# Side-chain replacements in an antibody Fv against a BrnT family toxin

The target is a bacterial BrnT family toxin: MEVEFDEVKRQQNIDKHGIDLLYGALIFDGLTVEAPDTRNDYGEDRIVAIGFVDDLCIVTVYVQRGSVIRLISTRKGGRRDRRKYEEAISRRGAGA

The starting Fv, with heavy (H:) and light (L:) chains each numbered sequentially: VH: EVQLVQSGAEVKKPGESLKISCKGSGYTFTKYFIGWVRQMPGKGLEWMGMIYPKISVTYYSEKFKVQVTISADKSISTAYLQWSSLKASDTAMYYCARAPISRFGLFEYWGQGTLVTVSS VL: DIVMTQTPLSLSVTPGQPASISCRSSQSLFNKKGPTQLHWYLQKPGQSPQLLIYEVSNRFSGVPDRFSGSGSGTDFTLKISRVEAEDVGVYYCMQTTYTPPTFGQGTKVEIK

Co-folded model of the target and the binder:
């Protein structure tokens, strides 16, 4: 898959979160817990994904356009994010 | 021993296509980025893009995004740099290099380079 | 793009003497939440670049201790305490904080 991004937003993401926006695509190496981003009306279907790169919890906001992923923001996940991830994975096991 | 071995020198005409390769050995190919760096004659180094071969996630410099395609075949531990239509301005030395996932863009090991000459 | 400016562009050094190369970024590379992503490479004549120093001051595996790096913000320095014949080539600084990663224009080091 190809990663697409806004250069200004990438710089802003580093300034705000201390993490490279482009790192956010690596969570798709494993299981992700995803939900629509309904915080605002963005005029596009943004997705919030919680996943891991090695042992680091990462939260990525993105838009899917076929084989292209447009990255919006990336941050380290906190305890609430890890809890959401763990609860969703547990729910999948219970629902199977 | 970590090695990146690139395909041989190429002499091409404008408008022709080209695909050059970079084969990694001595390590787990799918656990590292492979990037490409251009060095035009008499010029410095330019970062072109990278690929994470395990899931084929690619990153491009905006300058090169529409000019080249970066790909990999993890079954043979090989990354590729490809042009659909070469220009004379593509004449340069092209290096592949390996970066750890923990340090985006930090190239620790380099291939020997592939010289591409494009002339009419 | 972040412009990395090296000075001098060329340096002729008597064997055994020190050398110093300056690298200046067009924007601060300060990172409050992690190490500064400023690196140094050497490209010897006819060879590929090789990593010397990463994250300002850390020597890469196998790099002699006569090489040292320092700096912060926009200003960075590579020092060679005693230049040897094997140190000839072009030295590049590189930042990997911002996209795209960018290199300085290079400093050619020669022995006189």
């Amino acid at each position: 898959m190809e990663v697409e991004f806004d250069e200004v937003k990438r710089q802003q993401n580093i300034d705000k979160h201390g993490i490279d926006l482009l790192y956010g695509a690596l969570i798709f190496d494993g299981l992700t817990v995803e939900a629509p981003d309904t915080r605002n009306d963005y005029g596009e279907d943004r997705i919030v994904a919680i996943g891991f790169v090695d042992d680091l919890c990462i939260v990525t906001v993105y838009v899917q356009r076929g084989s292209v992923i447009r990255l919006i923001s990336t941050r380290k996940g906190g305890r609430r994010d890890r809890r959401k991830y763990e609860e969703a994975i547990s729910r999948r096991g219970a629902g199977a | 021993e970590v090695q990146l071995v690139q395909s041989g020198a190429e002499v091409k005409k404008p408008g022709e296509s080209l695909k050059i390769s970079c084969k990694g050995s001595g390590y787990t190919f799918t656990k590292y980025f492979i990037g490409w760096v251009r060095q035009m004659p008499g010029k410095g180094l330019e970062w072109m893009g990278m690929i994470y071969p395990k899931i084929s996630v690619t990153y491009y410099s905006e300058k090169f995004k529409v000019q080249v395609t970066i790909s990999a075949d993890k079954s043979i531990s090989t990354a590729y740099l490809q042009w659909s239509s070469l220009k004379a301005s593509d004449t340069a030395m092209y290096y592949c290099a390996r970066a750890p996932i923990s340090r985006f863009g930090l190239f620790e090991y380099w291939g020997q380079g592939t010289l591409v000459t494009v002339s009419s | 793009d972040i412009v990395m400016t090296q000075t001098p562009l060329s340096l002729s050094v008597t064997p055994g003497q020190p050398a110093s190369i300056s690298c200046r970024s067009s924007q601060s590379l300060f990172n409050k939440k992690g190490p500064t992503q400023l690196h140094w490479y050497l490209q010897k004549p006819g060879q590929s670049p090789q990593l010397l120093i990463y994250e300002v001051s850390n020597r890469f595996s196998g790099v002699p201790d006569r090489f040292s790096g320092s700096g912060s913000g926009t200003d960075f320095t590579l020092k060679i305490s005693r230049v040897e014949a094997e140190d000839v080539g072009v030295y590049y600084c590189m930042q990997t904080t911002y996209t795209p990663p960018t290199f300085g224009q290079g400093t050619k080091v020669e022995i006189k």

Every structure and every effect on binding described here is a computational prediction, with nothing measured.

## CDR-H2 and the helix at target Asp29

With methionine in place of H:Ile55, the interface is predicted to be less stable than in the starting design, our first reference. The isoleucine rests against target Phe28 and Asp29, while the methionine cannot be placed reliably. A stiff, branched side chain may suit this spot better than a flexible one, and isoleucine stays.

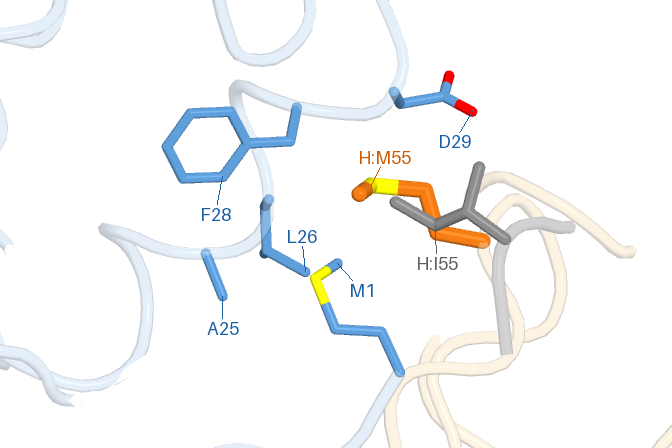
Methionine (new, orange) in place of H:Ile55 (old, gray), with target residues including Phe28 and Asp29 in blue. The close-ups each come from a single predicted structure, whose polar contacts are dashed; the text counts only contacts that most of the models share.

Serine in place of H:Lys54 improves predicted binding, and this mutant becomes the reference. The lysine lies against target Asp29 and forms a salt bridge with it. Serine makes a hydrogen bond to the same residue, and H:Ile101 gains contact with target Leu26. A short donor may satisfy the carboxylate without the cost of ordering a long side chain.

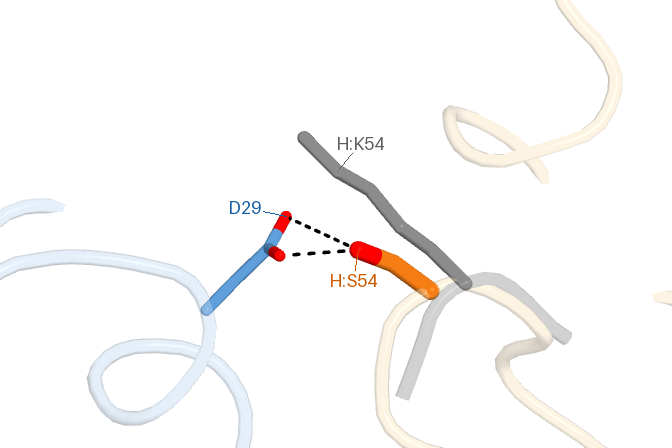
Serine in place of H:Lys54, beside target Asp29.

Valine in place of H:Tyr52 makes the Fv a weaker binder in the model. Tyrosine covers target Leu26 and Asp29 and hydrogen-bonds to the latter, whereas valine reaches only Leu26. Nearby, H:Tyr59 trades its hold on target Val3 and Leu22 for Phe5, and H:Met50 picks up Leu22. Valine is probably too short to stand in for the ring, so tyrosine is kept.

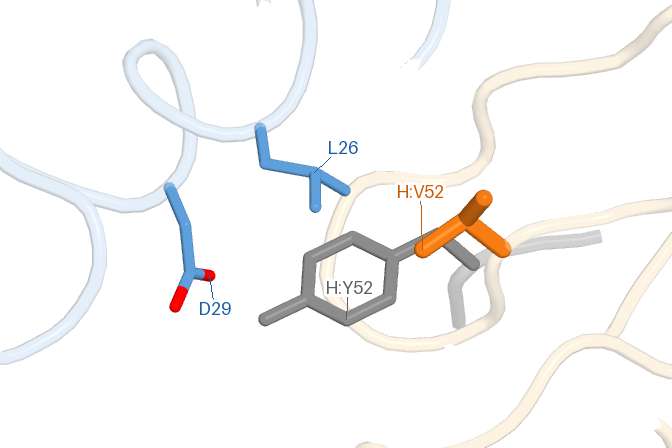
Valine in place of H:Tyr52, with target Leu26 and Asp29.

## CDR-L3, position H:54 and CDR-H3

With phenylalanine in place of L:Tyr98, binding is expected to increase. In the reference, this CDR-L3 tyrosine leans on target Gln11, and phenylalanine touches both Gln11 and Glu7, a helical turn away. Dropping the hydroxyl may let the ring settle differently along the helix. The replacement joins H:Ser54 in the new reference.

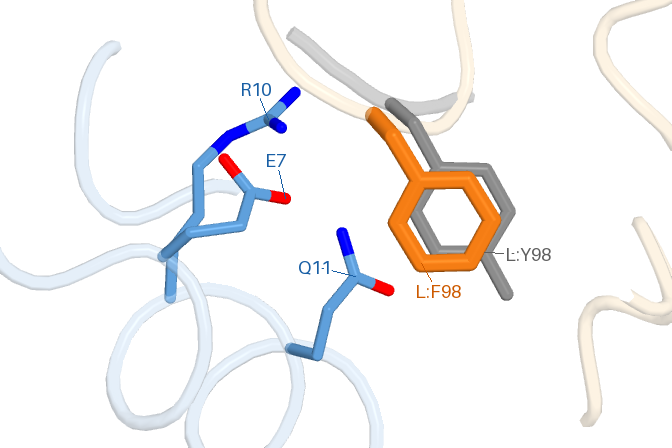
Phenylalanine in place of L:Tyr98, with target Glu7, Arg10 and Gln11.

Carrying histidine in place of H:Ser54, the Fv is predicted to bind far worse. Serine has a defined hydrogen bond to target Asp29, but the model gives no trustworthy position for histidine. The ring may be too bulky here, although there are no contacts to confirm that.

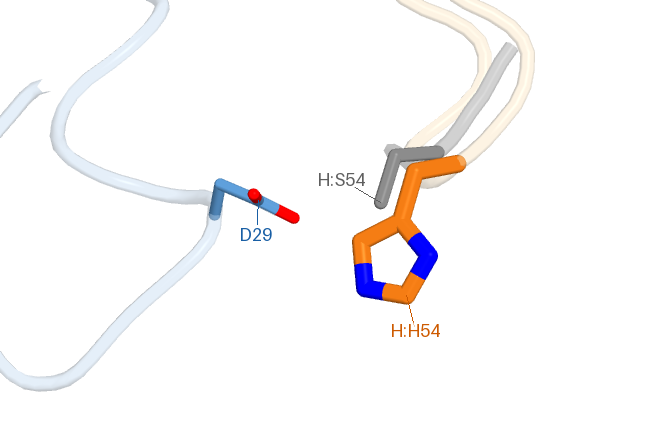
Histidine in place of H:Ser54, near target Asp29.

The modelled interface is far less stable with lysine back in place of H:Ser54. The salt bridge and packing against target Asp29 return at the expense of serine's hydrogen bond. This agrees in direction with the earlier comparison, now with L:Phe98 present. An opposite charge does not guarantee a gain, since pairing charged groups means stripping water from both.

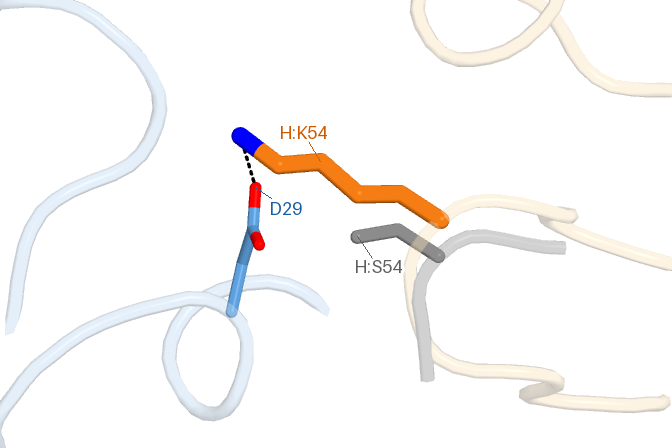
Lysine in place of H:Ser54, next to target Asp29.

Leucine in place of L:Thr97 leaves predicted binding about the same. Both residues hydrogen-bond to target Arg10 and Gln11 through the CDR-L3 backbone, which probably explains why exchanging a small polar side chain for a larger hydrophobic one matters so little. The reference keeps threonine.

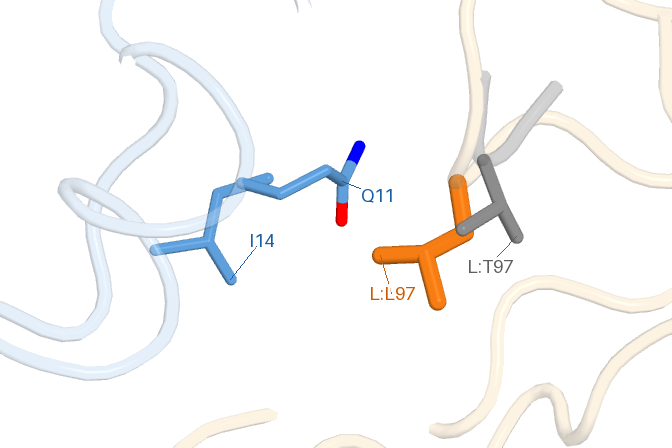
Leucine in place of L:Thr97, with target Gln11 and Ile14.

Histidine in place of H:Phe104 lowers the Fv's computed affinity. This CDR-H3 phenylalanine sits against target Leu22. Histidine keeps that contact and adds packing and hydrogen bonds with target Tyr23. Elsewhere, H:Lys31 gains a salt bridge to target Asp29, H:Val57 and H:Tyr59 reach target Val3 and Phe5 respectively, and L:Phe98 loses target Glu7.

Those mostly added contacts do not explain the decline. One possibility is that a polar imidazole is a poorer neighbor for leucine than a phenyl ring is. Phenylalanine stays.

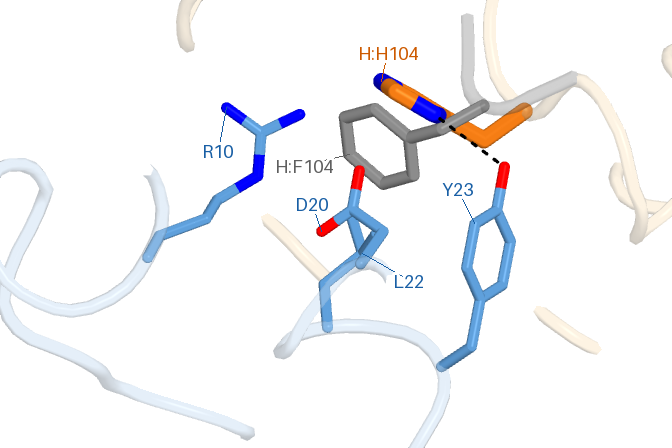
Histidine in place of H:Phe104, with target residues including Leu22 and Tyr23.

With arginine in place of H:Ser54, binding is expected to fall sharply. Like lysine, arginine lies along target Asp29 and forms a salt bridge, and here H:Ile101 loses its contact with target Leu26. Histidine, lysine and arginine all trail serine by a wide margin, which suggests that small size matters more at this position than a complementary charge.

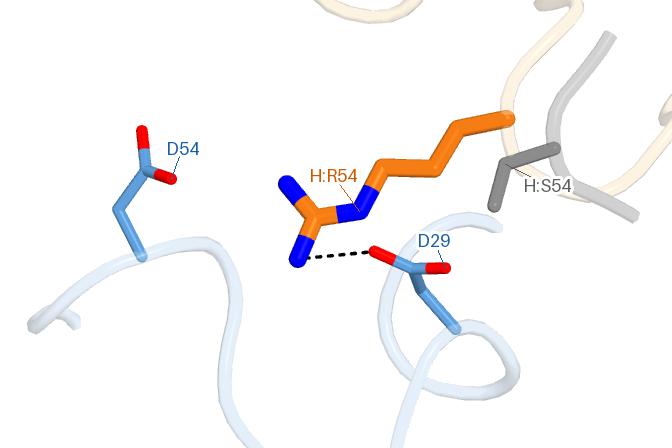
Arginine in place of H:Ser54, with target Asp29 and Asp54.

## The light-chain loops

Given arginine in place of L:Thr99, the Fv is predicted to bind much more weakly. Threonine touches target Phe5 and hydrogen-bonds to Glu7 through both backbone and side chain. Arginine could in principle pair with that glutamate, but its placement is uncertain. It may simply be too long for the site, and it is not carried forward.

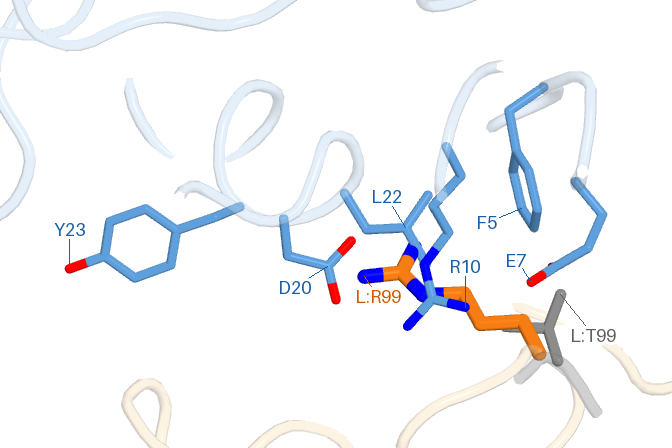
Arginine in place of L:Thr99, overlaid on the reference pose, with target residues including Phe5, Glu7 and Arg10.

The computed interface is less stable with aspartate in place of L:Lys33. The CDR-L1 lysine rests on Gly18 in a target loop, while the shorter aspartate only grazes Ile14 and Gly18. A new contact between L:Lys32 and target Asp15 apparently does not compensate. Lost reach or the reversed charge could be responsible, and this mutant cannot separate them. Lysine remains.

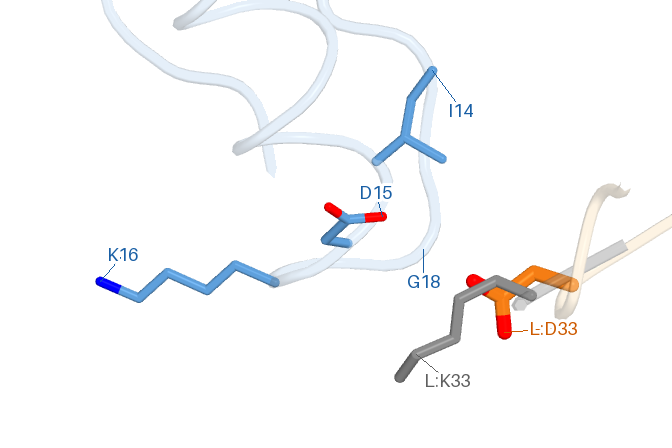
Aspartate in place of L:Lys33, with target Ile14, Asp15, Lys16 and Gly18.

## CDR-H2 between the target's helix and N-terminal strand

With leucine in place of H:Tyr52, predicted binding deteriorates greatly. Tyrosine's contacts with target Leu26 and Asp29 give way to an arrangement the model cannot settle, so the structural cause is unclear. Together with the valine mutant, this suggests that hydrophobicity alone is not enough here.

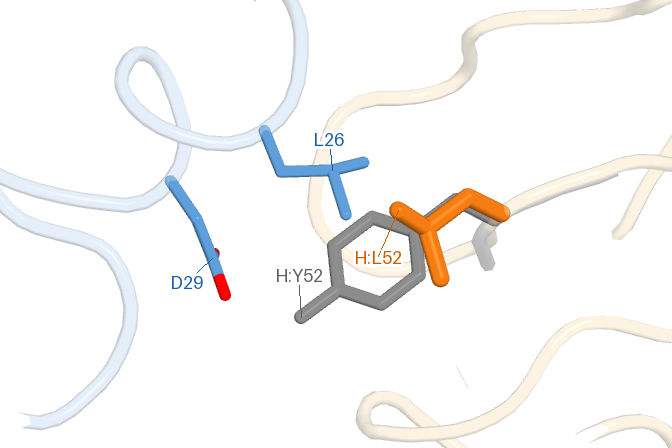
Leucine in place of H:Tyr52, overlaid on the reference pose beside target Leu26 and Asp29.

Phenylalanine in place of H:Tyr52 renders the Fv a weaker predicted binder. The ring still covers target Leu26 and Asp29, but the hydrogen bond to Asp29 is gone. Because only the hydroxyl is removed, this is the cleanest sign that the bond contributes. The reference retains tyrosine.

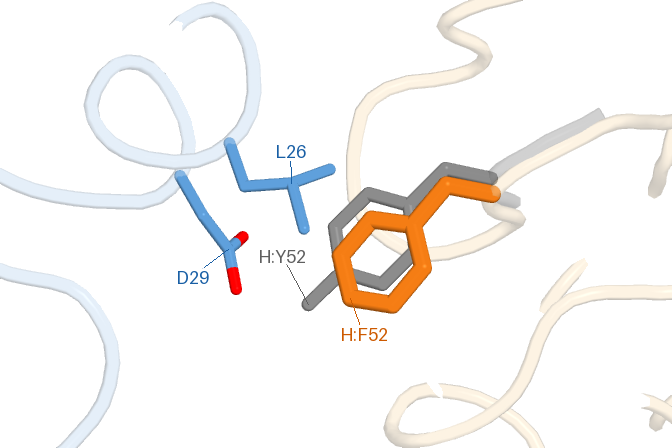
Phenylalanine in place of H:Tyr52, with target Leu26 and Asp29.

With arginine in place of H:Tyr59, binding is expected to drop steeply. Tyrosine lies against target Val3 and Leu22 and hydrogen-bonds to the Leu22 backbone. Arginine contacts only target Phe5, and neighboring H:Thr58 loses its side-chain hydrogen bond to the backbone of target Met1. A charged group is probably a poor match for this hydrophobic patch, and tyrosine stays.

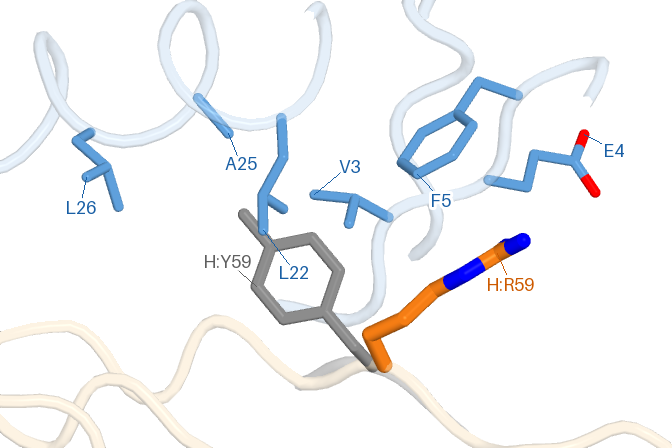
Arginine in place of H:Tyr59, with target residues including Val3, Phe5 and Leu22.

With leucine in place of H:Val57, the Fv is predicted to bind far better, and this mutant becomes the reference. Valine touches only target Met1, whereas leucine spans Met1 and Val3 on the strand and Ala25 on the helix. Contacts also appear between H:Ile55 and target Met1, H:Tyr59 and target Phe5, and L:Thr99 and target Arg10.

In exchange, H:Tyr59 gives up its packing and hydrogen bond with target Leu22, and the H:Thr58 side chain loses its bond to target Met1. Filling the hydrophobic space between strand and helix seems to outweigh those losses.

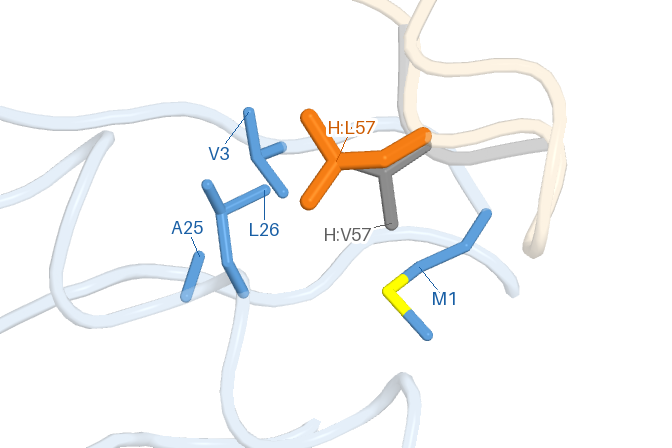
Leucine in place of H:Val57, with target Met1, Val3, Ala25 and Leu26.

## CDR-L3 beside target Glu7

The modelled interface is about as stable as before with tyrosine back in place of L:Phe98. Either ring now contacts target Glu7 and Gln11, although H:Ile55 loses touch with target Met1 in the mutant. Phenylalanine's earlier advantage therefore seems to depend on the surrounding design, which now includes H:Leu57. The reference is unchanged.

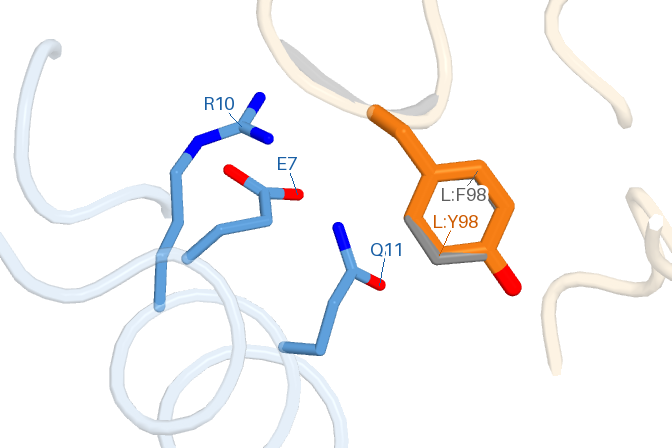
Tyrosine in place of L:Phe98, with target Glu7, Arg10 and Gln11.

Aspartate in place of L:Thr99 worsens predicted binding. It keeps the contact with target Phe5 and the backbone hydrogen bond to Glu7, but loses threonine's side-chain bond to Glu7 and its packing against Arg10. L:Phe98 also loses target Glu7, while H:Tyr59 regains target Leu22. The likely problem is that a hydrogen-bond donor has become a negative charge close to a glutamate. Threonine is kept.

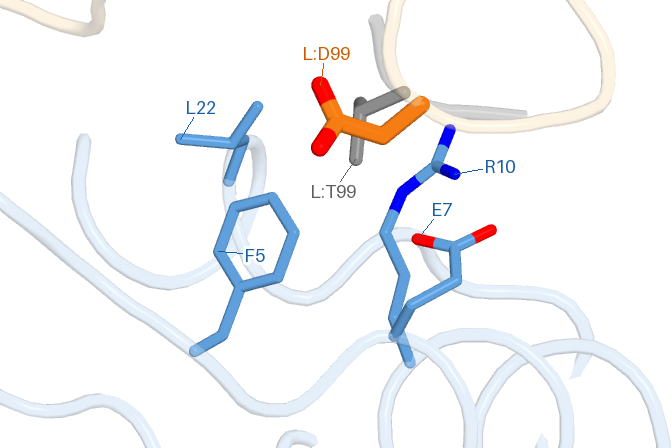
Aspartate in place of L:Thr99, with target Phe5, Glu7, Arg10 and Leu22.

## The whole interface

The best design of the series carries H:Ser54, H:Leu57 and L:Phe98. It is predicted to bind far better than the start, and its interface is modelled with confidence.

Its sequence is: VH: EVQLVQSGAEVKKPGESLKISCKGSGYTFTKYFIGWVRQMPGKGLEWMGMIYPSISLTYYSEKFKVQVTISADKSISTAYLQWSSLKASDTAMYYCARAPISRFGLFEYWGQGTLVTVSS VL: DIVMTQTPLSLSVTPGQPASISCRSSQSLFNKKGPTQLHWYLQKPGQSPQLLIYEVSNRFSGVPDRFSGSGSGTDFTLKISRVEAEDVGVYYCMQTTFTPPTFGQGTKVEIK

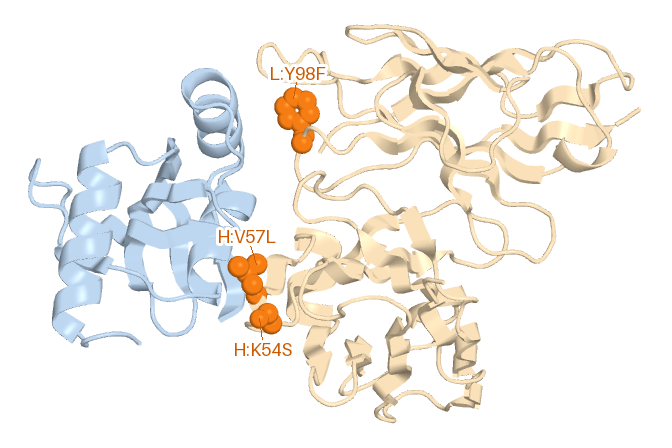
The final complex, with the target pale blue, the Fv pale orange and the side chains that differ from the start as orange spheres.

The predictions favor a binder anchored by CDR-H2. The backbones of H:Ser56 and H:Thr58 pair with the target's N-terminal strand, and hydrophobic side chains cover the adjoining surface. Leucine does much better than valine at H:57, where it reaches target Met1, Val3 and Ala25. Isoleucine is preferred to methionine at H:55, and tyrosine to arginine at H:59. At target Asp29, the favored partners are neutral hydroxyls: tyrosine at H:52, whose ring also covers target Leu26, and a small serine at H:54.

Around that core, the models favor phenylalanine at H:104 against target Leu22, lysine at L:33, and threonine at L:99 beside target Glu7. Either phenylalanine or tyrosine serves at L:98 once H:Leu57 is present, and L:97 tolerates leucine. The replacements to avoid are large or positive residues at H:54, aliphatic residues or loss of the hydroxyl at H:52, histidine at H:104, aspartate at L:33, and a charge of either sign at L:99.